Nanobody Edits against a PqqD Family Protein

The target is a PqqD family protein from Candidatus Altarchaeota.

Target sequence: MICPKAKGINKKSTGFKPVLVNDNEKAFIVDPKVFIVWSLCNGKNTIDDIRHKLEHKLGLGKKERIDVNILDVLSSLERIGLIEDQKLPAAT

Starting nanobody, numbered sequentially along the chain: QVQLVESGGGLVQAGGSLRLSCAASRRTFDDYVMAWFRQAPGKEREFVAKIGGYRSYTTYGDSVKGRFTISRDKGKNTVYLQMDSLKPEDTAVYYCAARSLLFFGDNADYFAYWGQGTQVTVSS

In silico complex, binder last:
């Protein structure tokens, strides 16, 4: 069971978009939905837990492509050093 | 700036296959989500497929799932769309597009970079 764990910190900004800073002190402005996914990466939520919590928080009615979009976001966060290296599922 | 150039379009009979290519400027694929959209005359642009930047996760539109395959070659900085079992309803201009890793989803508005398109015509 894969339970993603966030790295980095959230820095408050004066704009509307969240700012995350990785452990190499690089800052990224992220989409609010990306921020929510990152904030759910506590090492205890499975990818399915993250999907359910995101859907609930945003009121998303259809889950088509939501799982793949969450994997894409997790892969992107991994790329930029905002989650710990994970054994994410292989792309098929 | 990312520059995208599509190729591979053409005329094909229903049931046939085509492979589209999208060449991107250097240093694009690990740092961008790449996608194909299409637009038929009189219709809005429709999501076809996307491939993630880093681990290459793929998503397909419902109308093409099982028939189309998106892939990429990082060494050539190129994205492909293999289109099998083509139908007249697949007739459209096909666009390659790119968006930042930092957006969520497959809405066309999230894509900042677009190619000029390649025509695909499927005759019955």
């Amino acid at each position: 069971m894969i339970c993603p764990k966030a790295k980095g910190i959230n820095k408050k900004s004066t704009g509307f978009k969240p700012v995350l800073v990785n452990d190499n002190e690089k800052a990224f402005i992220v989409d609010p939905k990306v921020f929510i996914v990152w904030s759910l990466c506590n090492g205890k939520n499975t990818i399915d837990d993250i999907r359910h919590k995101l859907e609930h928080k945003l009121g998303l009615g259809k889950k088509e492509r939501i799982d793949v979009n969450i994997l894409d976001v997790l892969s992107s966060l991994e790329r930029i050093g905002l989650i710990e290296d994970q054994k994410l599922p292989a792309a098929t | 700036q990312v520059q995208l150039v599509e190729s591979g379009g053409g005329l094909v009979q229903a049931g046939g296959s085509l492979r589209l290519s999208c060449a991107a400027s250097r240093r694009t694929f690990d740092d961008y989500v790449m996608a194909w959209f299409r637009q038929a005359p009189g219709k809005e642009r429709e999501f076809v497929a996307k491939i993630g930047g880093y681990r290459s996760y793929t998503t397909y539109g419902d109308s093409v799932k099982g028939r189309f395959t998106i892939s990429r070659d990082k060494g050539k900085n190129t994205v492909y769309l293999q289109m099998d079992s083509l139908k007249p309803e697949d007739t459209a201009v096909y666009y390659c597009a790119a968006r930042s890793l930092l957006f969520f989803g497959d809405n066309a508005d999230y894509f900042a970079y677009w190619g000029q398109g390649t025509q695909v015509t499927v005759s019955s």

Every structure and binding outcome here is computed; nothing has been measured.

1. The starting nanobody is the first template. What happens when two CDR3 leucines and a CDR2 arginine change together, as Arg55Gly, Leu101Pro and Leu102Ile? Arg55 forms a salt bridge with the target's Glu78 and hydrogen bonds with Ser75 and Gln86. Leu101 lies against target Ser76 and Arg79, and Leu102 against Phe28 and Val30. Prediction: the trio is predicted to bind much worse, so the template stays. The model finds no reliable placement, leaving no new contacts to read. One likely factor is that glycine has no charge to offer Glu78.

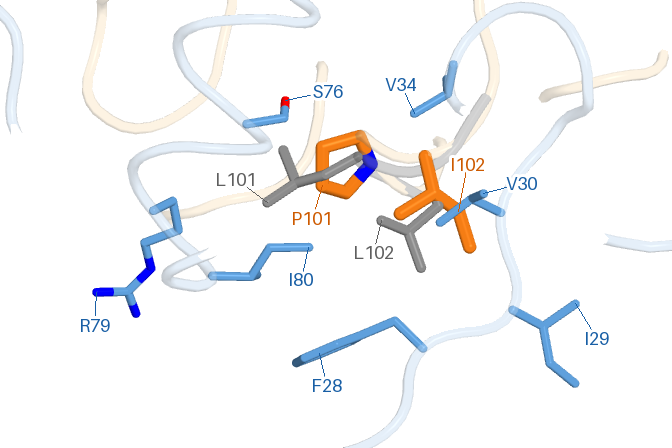
Leu101Pro and Leu102Ile, laid onto the earlier design's pose, with the old side chains gray, the new ones orange and target residues including Phe28, Val30 and Arg79 blue. In every panel, a dashed line is a polar contact in that particular model; the text follows the consensus of the predictions, so the two can differ.

2. Can larger side chains help at CDR2 and CDR3? This trial makes Gly53Arg and Phe103Trp. Gly53 only grazes the target's Asp72, while Phe103 rests against its Asp31. Prediction: the pair is computed to be strongly unfavorable, and the template is kept. Again the model offers no trustworthy pose. Tryptophan's extra bulk may be hard to fit, but without contacts that stays a guess.

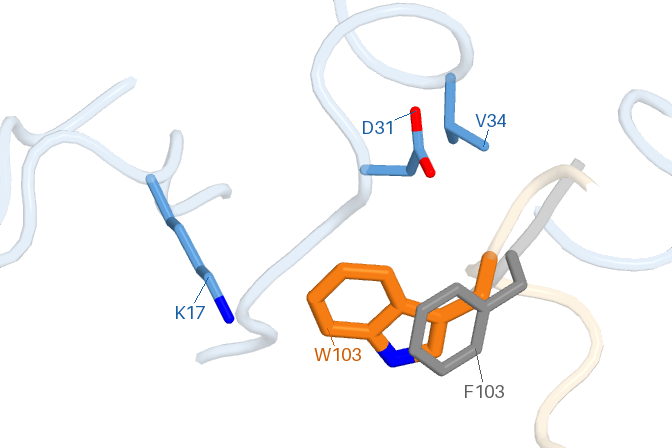
Phe103Trp, with target residues Lys17, Asp31 and Val34.

3. What if position 52 gains a polar side chain while position 103 loses its aromatic ring? The edits are Gly52Asn in CDR2 and Phe103Lys in CDR3. Gly52 has only slight contact with target Asp72; Phe103 still lies on Asp31. Prediction: this pair is predicted to improve binding, and both edits enter the template. Asn52 now hydrogen-bonds with Asp72, Ser75 and Ser76, while Lys103 merely skims Asp31 and Val34. Thr59 also comes to rest on Val68. Asparagine's polar group probably suits this polar patch, though the trial does not separate the two edits.

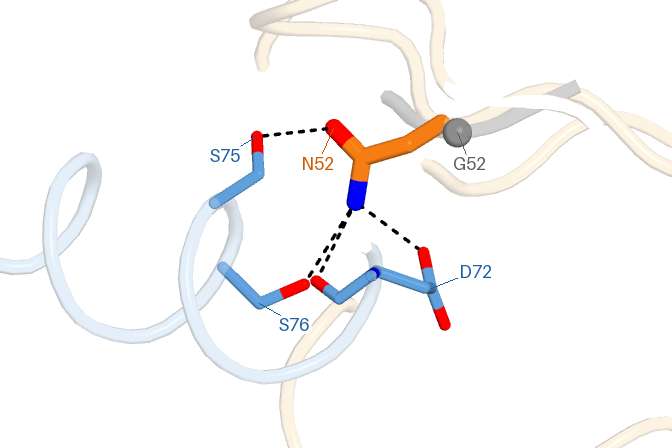
Gly52Asn, with target residues Asp72, Ser75 and Ser76.

4. Now reverse a charge: what does Lys103Glu do alongside Asp30Ser and Gly53Val? Asp30, in CDR1, brushes target Arg79; Gly53 has no steady contact; Lys103 lies loosely near Asp31 and Val34. Prediction: the set is superior by the score, and all three edits are carried forward. Glu103 forms a salt bridge with the target's Lys17, though it also sits near the like-charged Asp31. Ser30 still only brushes Arg79, and Val53 gains no steady contact. Elsewhere, Asn52 now packs against Asp72 and Ser75, and Tyr57 against Leu88. The opposite charge of Lys17 may favor glutamate, but the credit is shared among the edits.

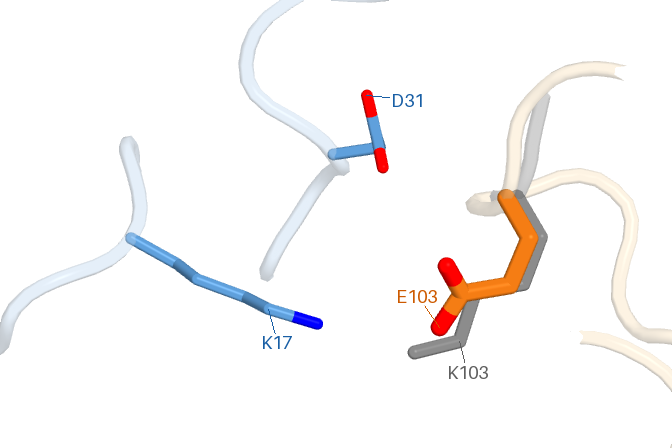
Lys103Glu, with target residues Lys17 and Asp31.

5. Can position 52 turn nonpolar? Asn52Leu is tried with Leu102Val and Tyr110Lys. Asn52 holds its hydrogen bonds with Asp72, Ser75 and Ser76; Leu102 covers Phe28 and Val30 and has a backbone hydrogen bond with Asp31; Tyr110, in CDR3, lightly meets Asp31 and Lys33. Prediction: binding is computed to be about the same, so the template does not change. Leu52 packs on Asp72 and Ser75 without the hydrogen bonds. Val102 keeps its partner's contacts and adds Ile29, and Lys110 forms a salt bridge with Asp31. Against that, Arg99 loses its salt bridge with Asp72, and contacts of Arg55 and Tyr57 thin out. Gains and losses may roughly cancel.

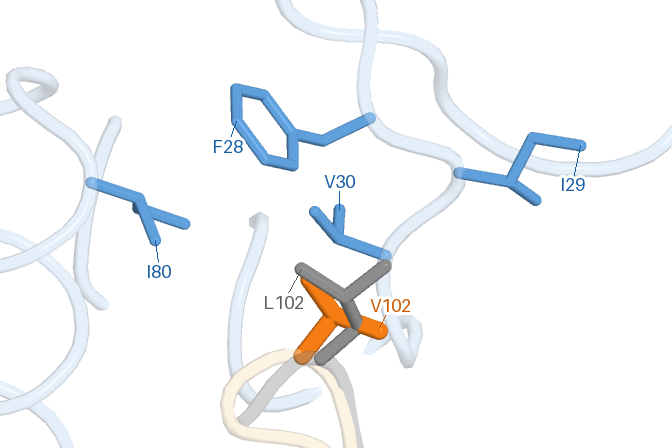
Leu102Val, with target residues Phe28, Ile29, Val30 and Ile80.

6. How much do close relatives of the old residues preserve? The edits are Asp31Glu, Asn52Asp, Tyr57Phe and Phe104Met. Asp31 forms a salt bridge with target Arg79, and Asn52 bonds to Asp72 and the nearby serines. Tyr57, in CDR2, packs on Leu71, Ser75, Leu88 and Ala91 and hydrogen-bonds to the backbone of Pro89. Phe104 fills a site lined by Lys33, Val34, Leu54 and Val73. Prediction: the set is predicted to impair binding severely, and the template stands. Glu31 finds no steady partner, Asp52 keeps only part of the old network, Phe57 loses the hydrogen bond to Pro89, and Met104 no longer reaches Val34. A likely contributor is the second negative charge that Asp52 brings beside Asp72.

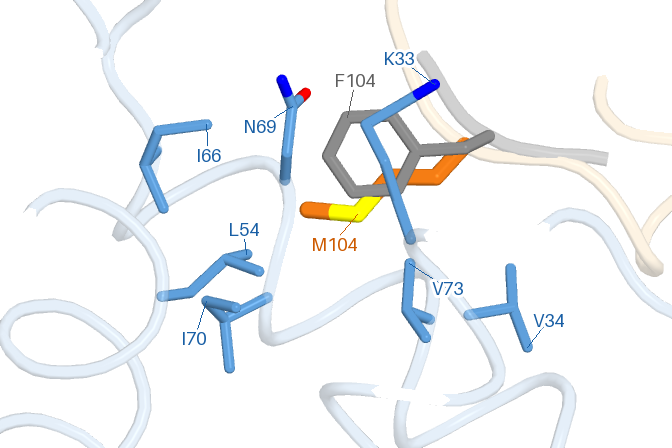
Phe104Met, with target residues including Lys33, Val34, Leu54 and Val73.

7. What if charges change across CDR2? This trial makes Lys50Glu, Tyr54Trp, Tyr57Lys and Glu103Gln. Lys50 forms a salt bridge with target Asp72 and a hydrogen bond with Asn69. Tyr54 packs on Glu78 and Arg79, Tyr57 sits among Leu71, Leu88 and Ala91, and Glu103 pairs with Lys17. Prediction: the combination is far inferior by the score, so nothing is adopted. No dependable complex emerges. Glu50 would place like charge near Asp72, a plausible part of the problem.

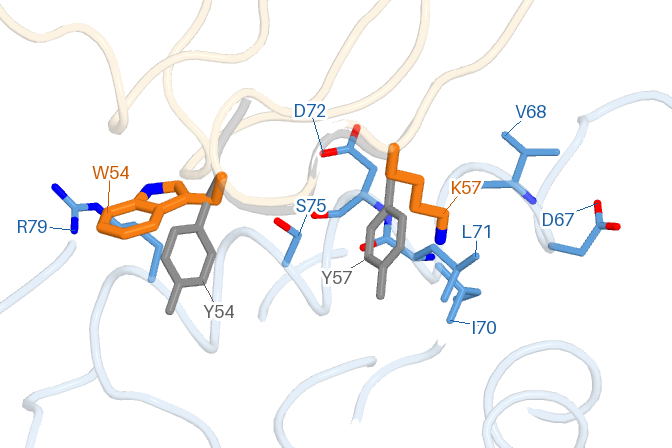
Tyr54Trp and Tyr57Lys, laid onto the earlier design's pose, with target residues including Leu71, Asp72, Ser75 and Arg79.

8. Does CDR1 need its acid? Asp31Ser is joined by Val33Thr and Ser56Arg. Asp31 makes the salt bridge with target Arg79; Val33 and Ser56 touch Asp72 and Ala91 only faintly. Prediction: the trio is predicted to bind much worse, and the template remains. The new interface cannot be modelled with confidence. Serine has no charge with which to pair with Arg79, which may matter here.

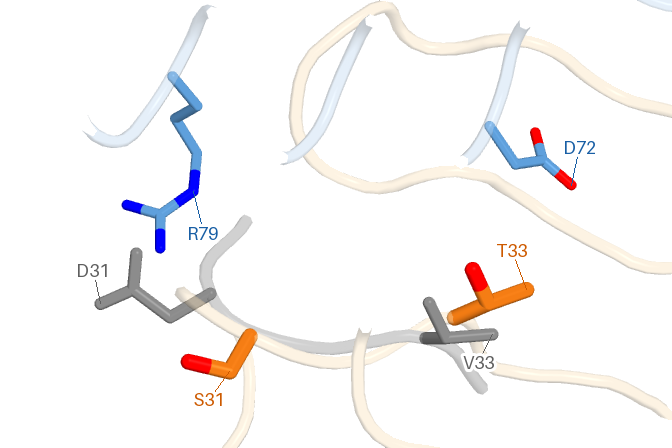
Asp31Ser and Val33Thr, with target residues Asp72 and Arg79.

9. Will the CDR3 contact surface accept larger or charged side chains? The edits are Ser30Arg, Leu101Phe, Phe104Arg and Gly105Leu. Ser30 grazes target Arg79, Leu101 packs on Ser76 and Arg79, and Phe104 occupies its site near Val34, Leu54 and Val73. Gly105 lies lightly by Asn69. Prediction: these edits are computed to be highly unfavorable; the template is retained. Their contacts stay unresolved. Arg104 would put a charge where Phe104 met several nonpolar side chains, a probable handicap.

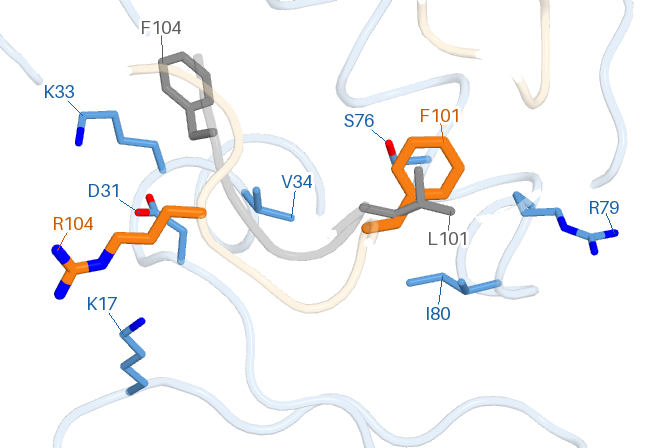
Leu101Phe and Phe104Arg, laid onto the earlier design's pose, with target residues including Val34, Ser76, Arg79 and Ile80.

10. Is one hydroxyl a small matter at position 104? Phe104Tyr comes with Tyr57Leu and Leu102Gly. Tyr57 packs on Leu71 and Leu88 and bonds to the backbone of Pro89; Leu102 covers Phe28 and Val30; Phe104 rests on Val34, Leu54 and Val73. Prediction: the set is predicted to impair binding by a wide margin, and the template survives. The binder moves to a different pose. Leu57 and Gly102 hold nothing steadily, and Tyr104 has only passing contact with Glu64 and Ile66. Glycine's missing side chain probably weakens the hold on Phe28 and Val30, but the edits cannot be untangled.

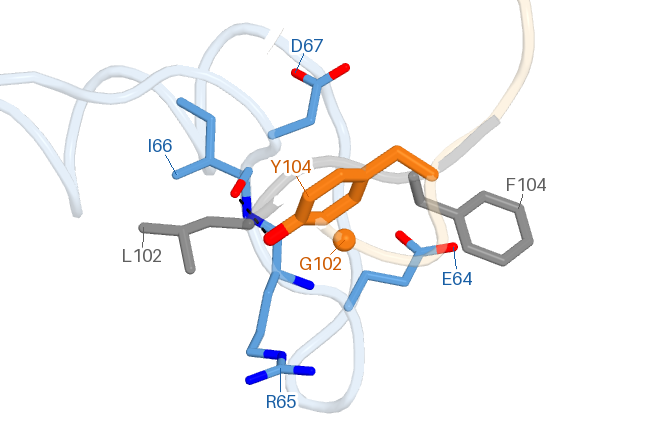
Leu102Gly and Phe104Tyr, with the old binder laid onto the new pose and target residues Glu64, Arg65, Ile66 and Asp67.

11. What follows from a more polar surface? The edits are Thr28Asp, Ser56Asp, Tyr57Arg and Leu101Thr. Thr28 and Ser56 lie at the fringe, near target Arg79 and Ala91. Tyr57 packs on Leu71, Leu88 and Ala91, and Leu101 on Ser76 and Arg79. Prediction: the set is inferior by the score, and by a lot, so the template is unchanged. The model cannot settle the complex. Arg57 would bring charge to a largely nonpolar spot, a likely drawback.

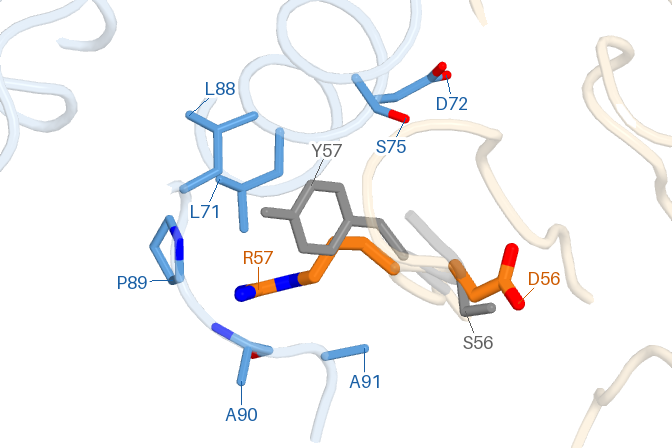
Ser56Asp and Tyr57Arg, laid onto the earlier design's pose, with target residues including Leu71, Leu88, Pro89 and Ala91.

12. Can new charges find partners in CDR3? Here come Leu101Arg, Gly105Asp and Tyr110Ser. Leu101 packs on target Ser76 and Arg79, while Gly105 and Tyr110 make only slight contacts. Prediction: binding is predicted to be much worse, and no edit is kept. Asp105 does gain a salt bridge with Lys33, but it sits near Asp31, and Ser110 has no steady contact. Arg101 still packs on Ser76 and Arg79, now with like charges close together, which may be costly.

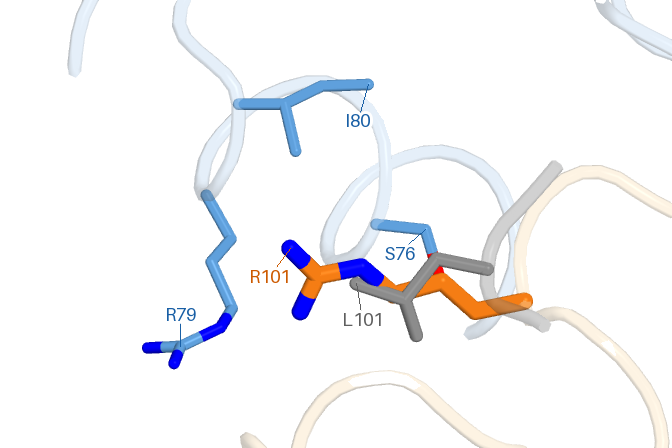
Leu101Arg, with target residues Ser76, Arg79 and Ile80.

13. What does Leu102Val do with only Ala112Asp beside it? Leu102 lies on target Phe28 and Val30 and keeps the backbone hydrogen bond with Asp31; Ala112, in CDR3, has no steady contact. Prediction: the pair is computed to be neither favorable nor unfavorable to any clear degree, and the template holds. Val102 again keeps those contacts and adds Ile29, while Asp112 touches nothing steadily. Valine is smaller but still nonpolar, so it may simply be a fair substitute.

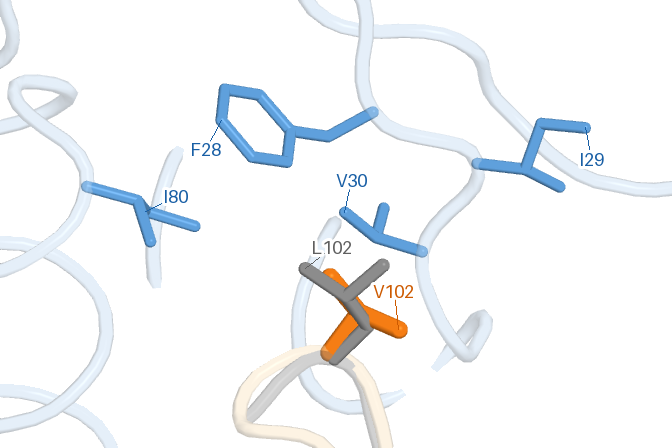
Leu102Val, with target residues Phe28, Ile29, Val30 and Ile80.

14. Suppose Asn52Leu and Leu102Val return, now with Phe29Leu and Tyr110Leu? Asn52 bonds to target Asp72, Ser75 and Ser76, and Leu102 covers Phe28 and Val30. Phe29, in CDR1, has no steady contact, and Tyr110 only skims Asp31 and Lys33. Prediction: the set is predicted to bind better, and all four edits join the template. Leu52 packs on Asp72, Ser75 and Ser76; Val102 adds Ile29; Leu101 reaches Ile80; and Ser30 gains a backbone hydrogen bond to Arg79. Leu29 and Leu110 have no steady contacts, and Arg99 loses its salt bridge with Asp72. The contacts do not fully explain the gain. With Lys110 and the original Phe29, the same edits at 52 and 102 came out about even.

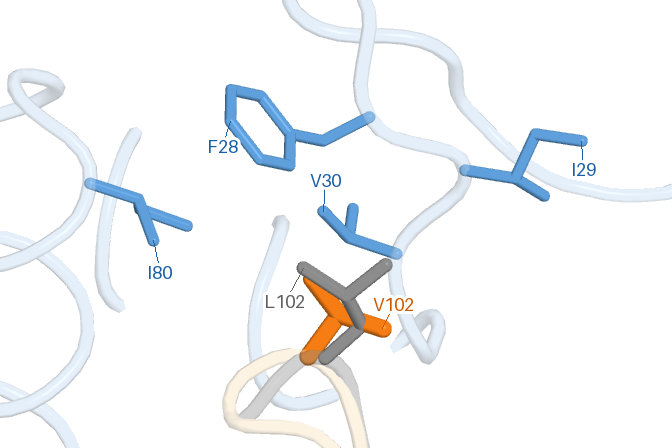
Leu102Val, with target residues Phe28, Ile29, Val30 and Ile80.

15. Is any positive charge enough at position 55? Arg55Lys is paired with Gly105Asp. Arg55 packs on target Ser75 and Leu88, forms a salt bridge with Glu78 and hydrogen-bonds to the backbone of Gln86; Gly105 grazes Val68. Prediction: the pair is predicted to bind far worse, and the template stays. No firm pose is available. Lysine keeps the charge but has fewer hydrogen-bonding groups than arginine, which may count, though Asp105 could also be responsible.

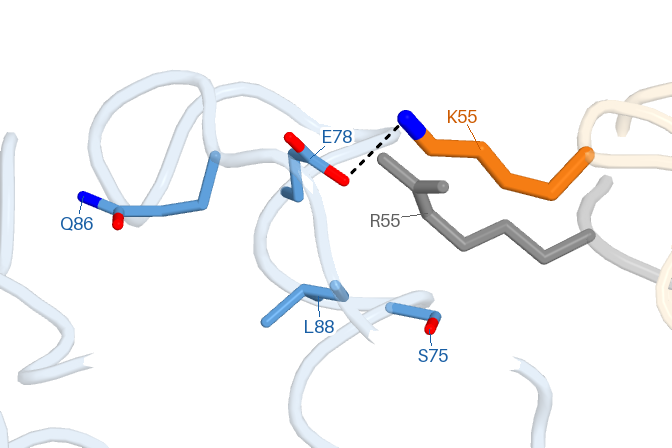
Arg55Lys, with target residues Ser75, Glu78, Gln86 and Leu88.

16. Can an added salt bridge make up for a lost aromatic ring? The edits are Ser30Glu and Tyr54Gln. Ser30 has a backbone hydrogen bond to target Arg79; Tyr54 packs on Glu78 and Arg79. Prediction: the pair is predicted to impair binding, and the template is kept. Glu30 does gain a salt bridge with Arg79, and Gln54 a hydrogen bond with Ser75. Yet Gln54 no longer packs on Glu78, and Arg55 loses its bond to Gln86. Loss of Tyr54's broad aromatic surface may outweigh the new polar contacts.

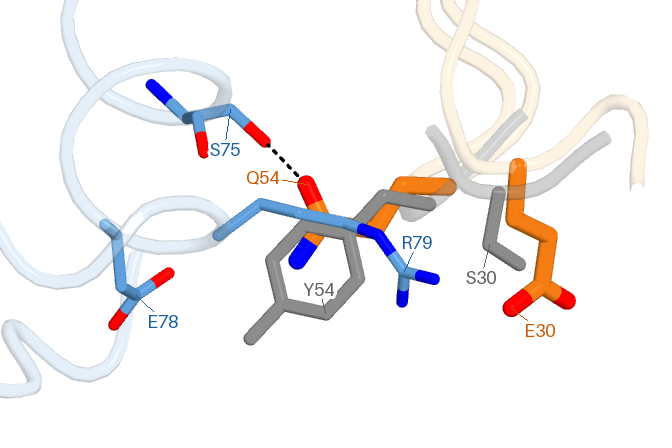
Ser30Glu and Tyr54Gln, with target residues Ser75, Glu78 and Arg79.

17. Can other polar side chains stand in for the charged ones? The edits are Asp31Glu, Lys50His, Arg55Tyr and Thr59Leu. Asp31 pairs with target Arg79, Lys50 with Asp72 and Arg55 with Glu78, while Thr59 only skims Asp72. Prediction: the set is computed to be very unfavorable, and the template stands. Glu31 keeps its salt bridge this time. His50 has a hydrogen bond with Asp72, Tyr55 has hydrogen bonds with Ser75 and Glu78, and Leu59 has no steady contact. Tyrosine cannot replace arginine's charge beside Glu78, one likely weakness.

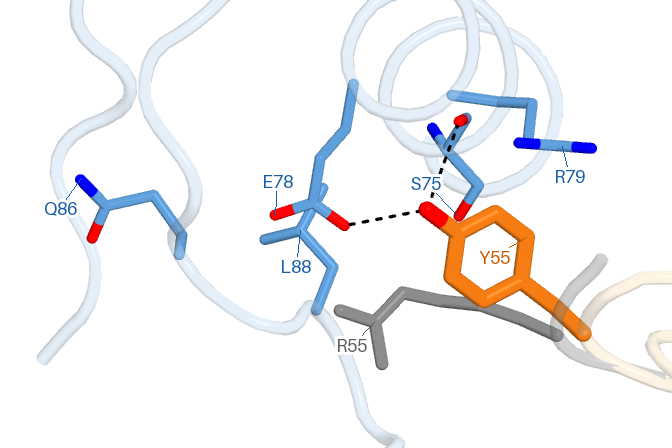
Arg55Tyr, with target residues including Ser75, Glu78, Gln86 and Leu88.

The template after trial 14 is the overall best, and it is predicted to bind much better than the starting nanobody.

Final nanobody: QVQLVESGGGLVQAGGSLRLSCAASRRTLSDYVMAWFRQAPGKEREFVAKILVYRSYTTYGDSVKGRFTISRDKGKNTVYLQMDSLKPEDTAVYYCAARSLVEFGDNADLFAYWGQGTQVTVSS

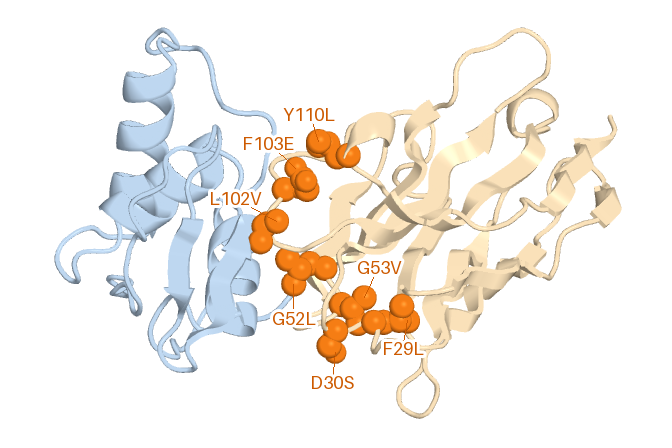
The whole final complex, with the target pale blue, the binder pale orange and the side chains that differ from the start shown as orange spheres.

What does this target want from a binder? The predictions favor charges matched to its own: Asp31 facing Arg79, Lys50 facing Asp72 and Arg55 facing Glu78. Every set that replaces one of these scores much worse, though always with other edits present. They also favor tyrosine at 54 and 57, where aromatic surface, and at 57 a hydrogen bond to Pro89, appear useful. In CDR3 they favor nonpolar side chains: Leu101 on Ser76, Arg79 and Ile80; leucine or valine at 102 on Phe28 and Val30; and Phe104 near Val34, Leu54 and Val73. Position 52 is more flexible, since asparagine and leucine both appear in improved designs. Position 103 accepts lysine or glutamate. What is best avoided is like charge near Asp72 or Arg79, charge at 57 or 104, and side chains added at Gly105, all seen only in losing combinations whose separate effects remain unknown.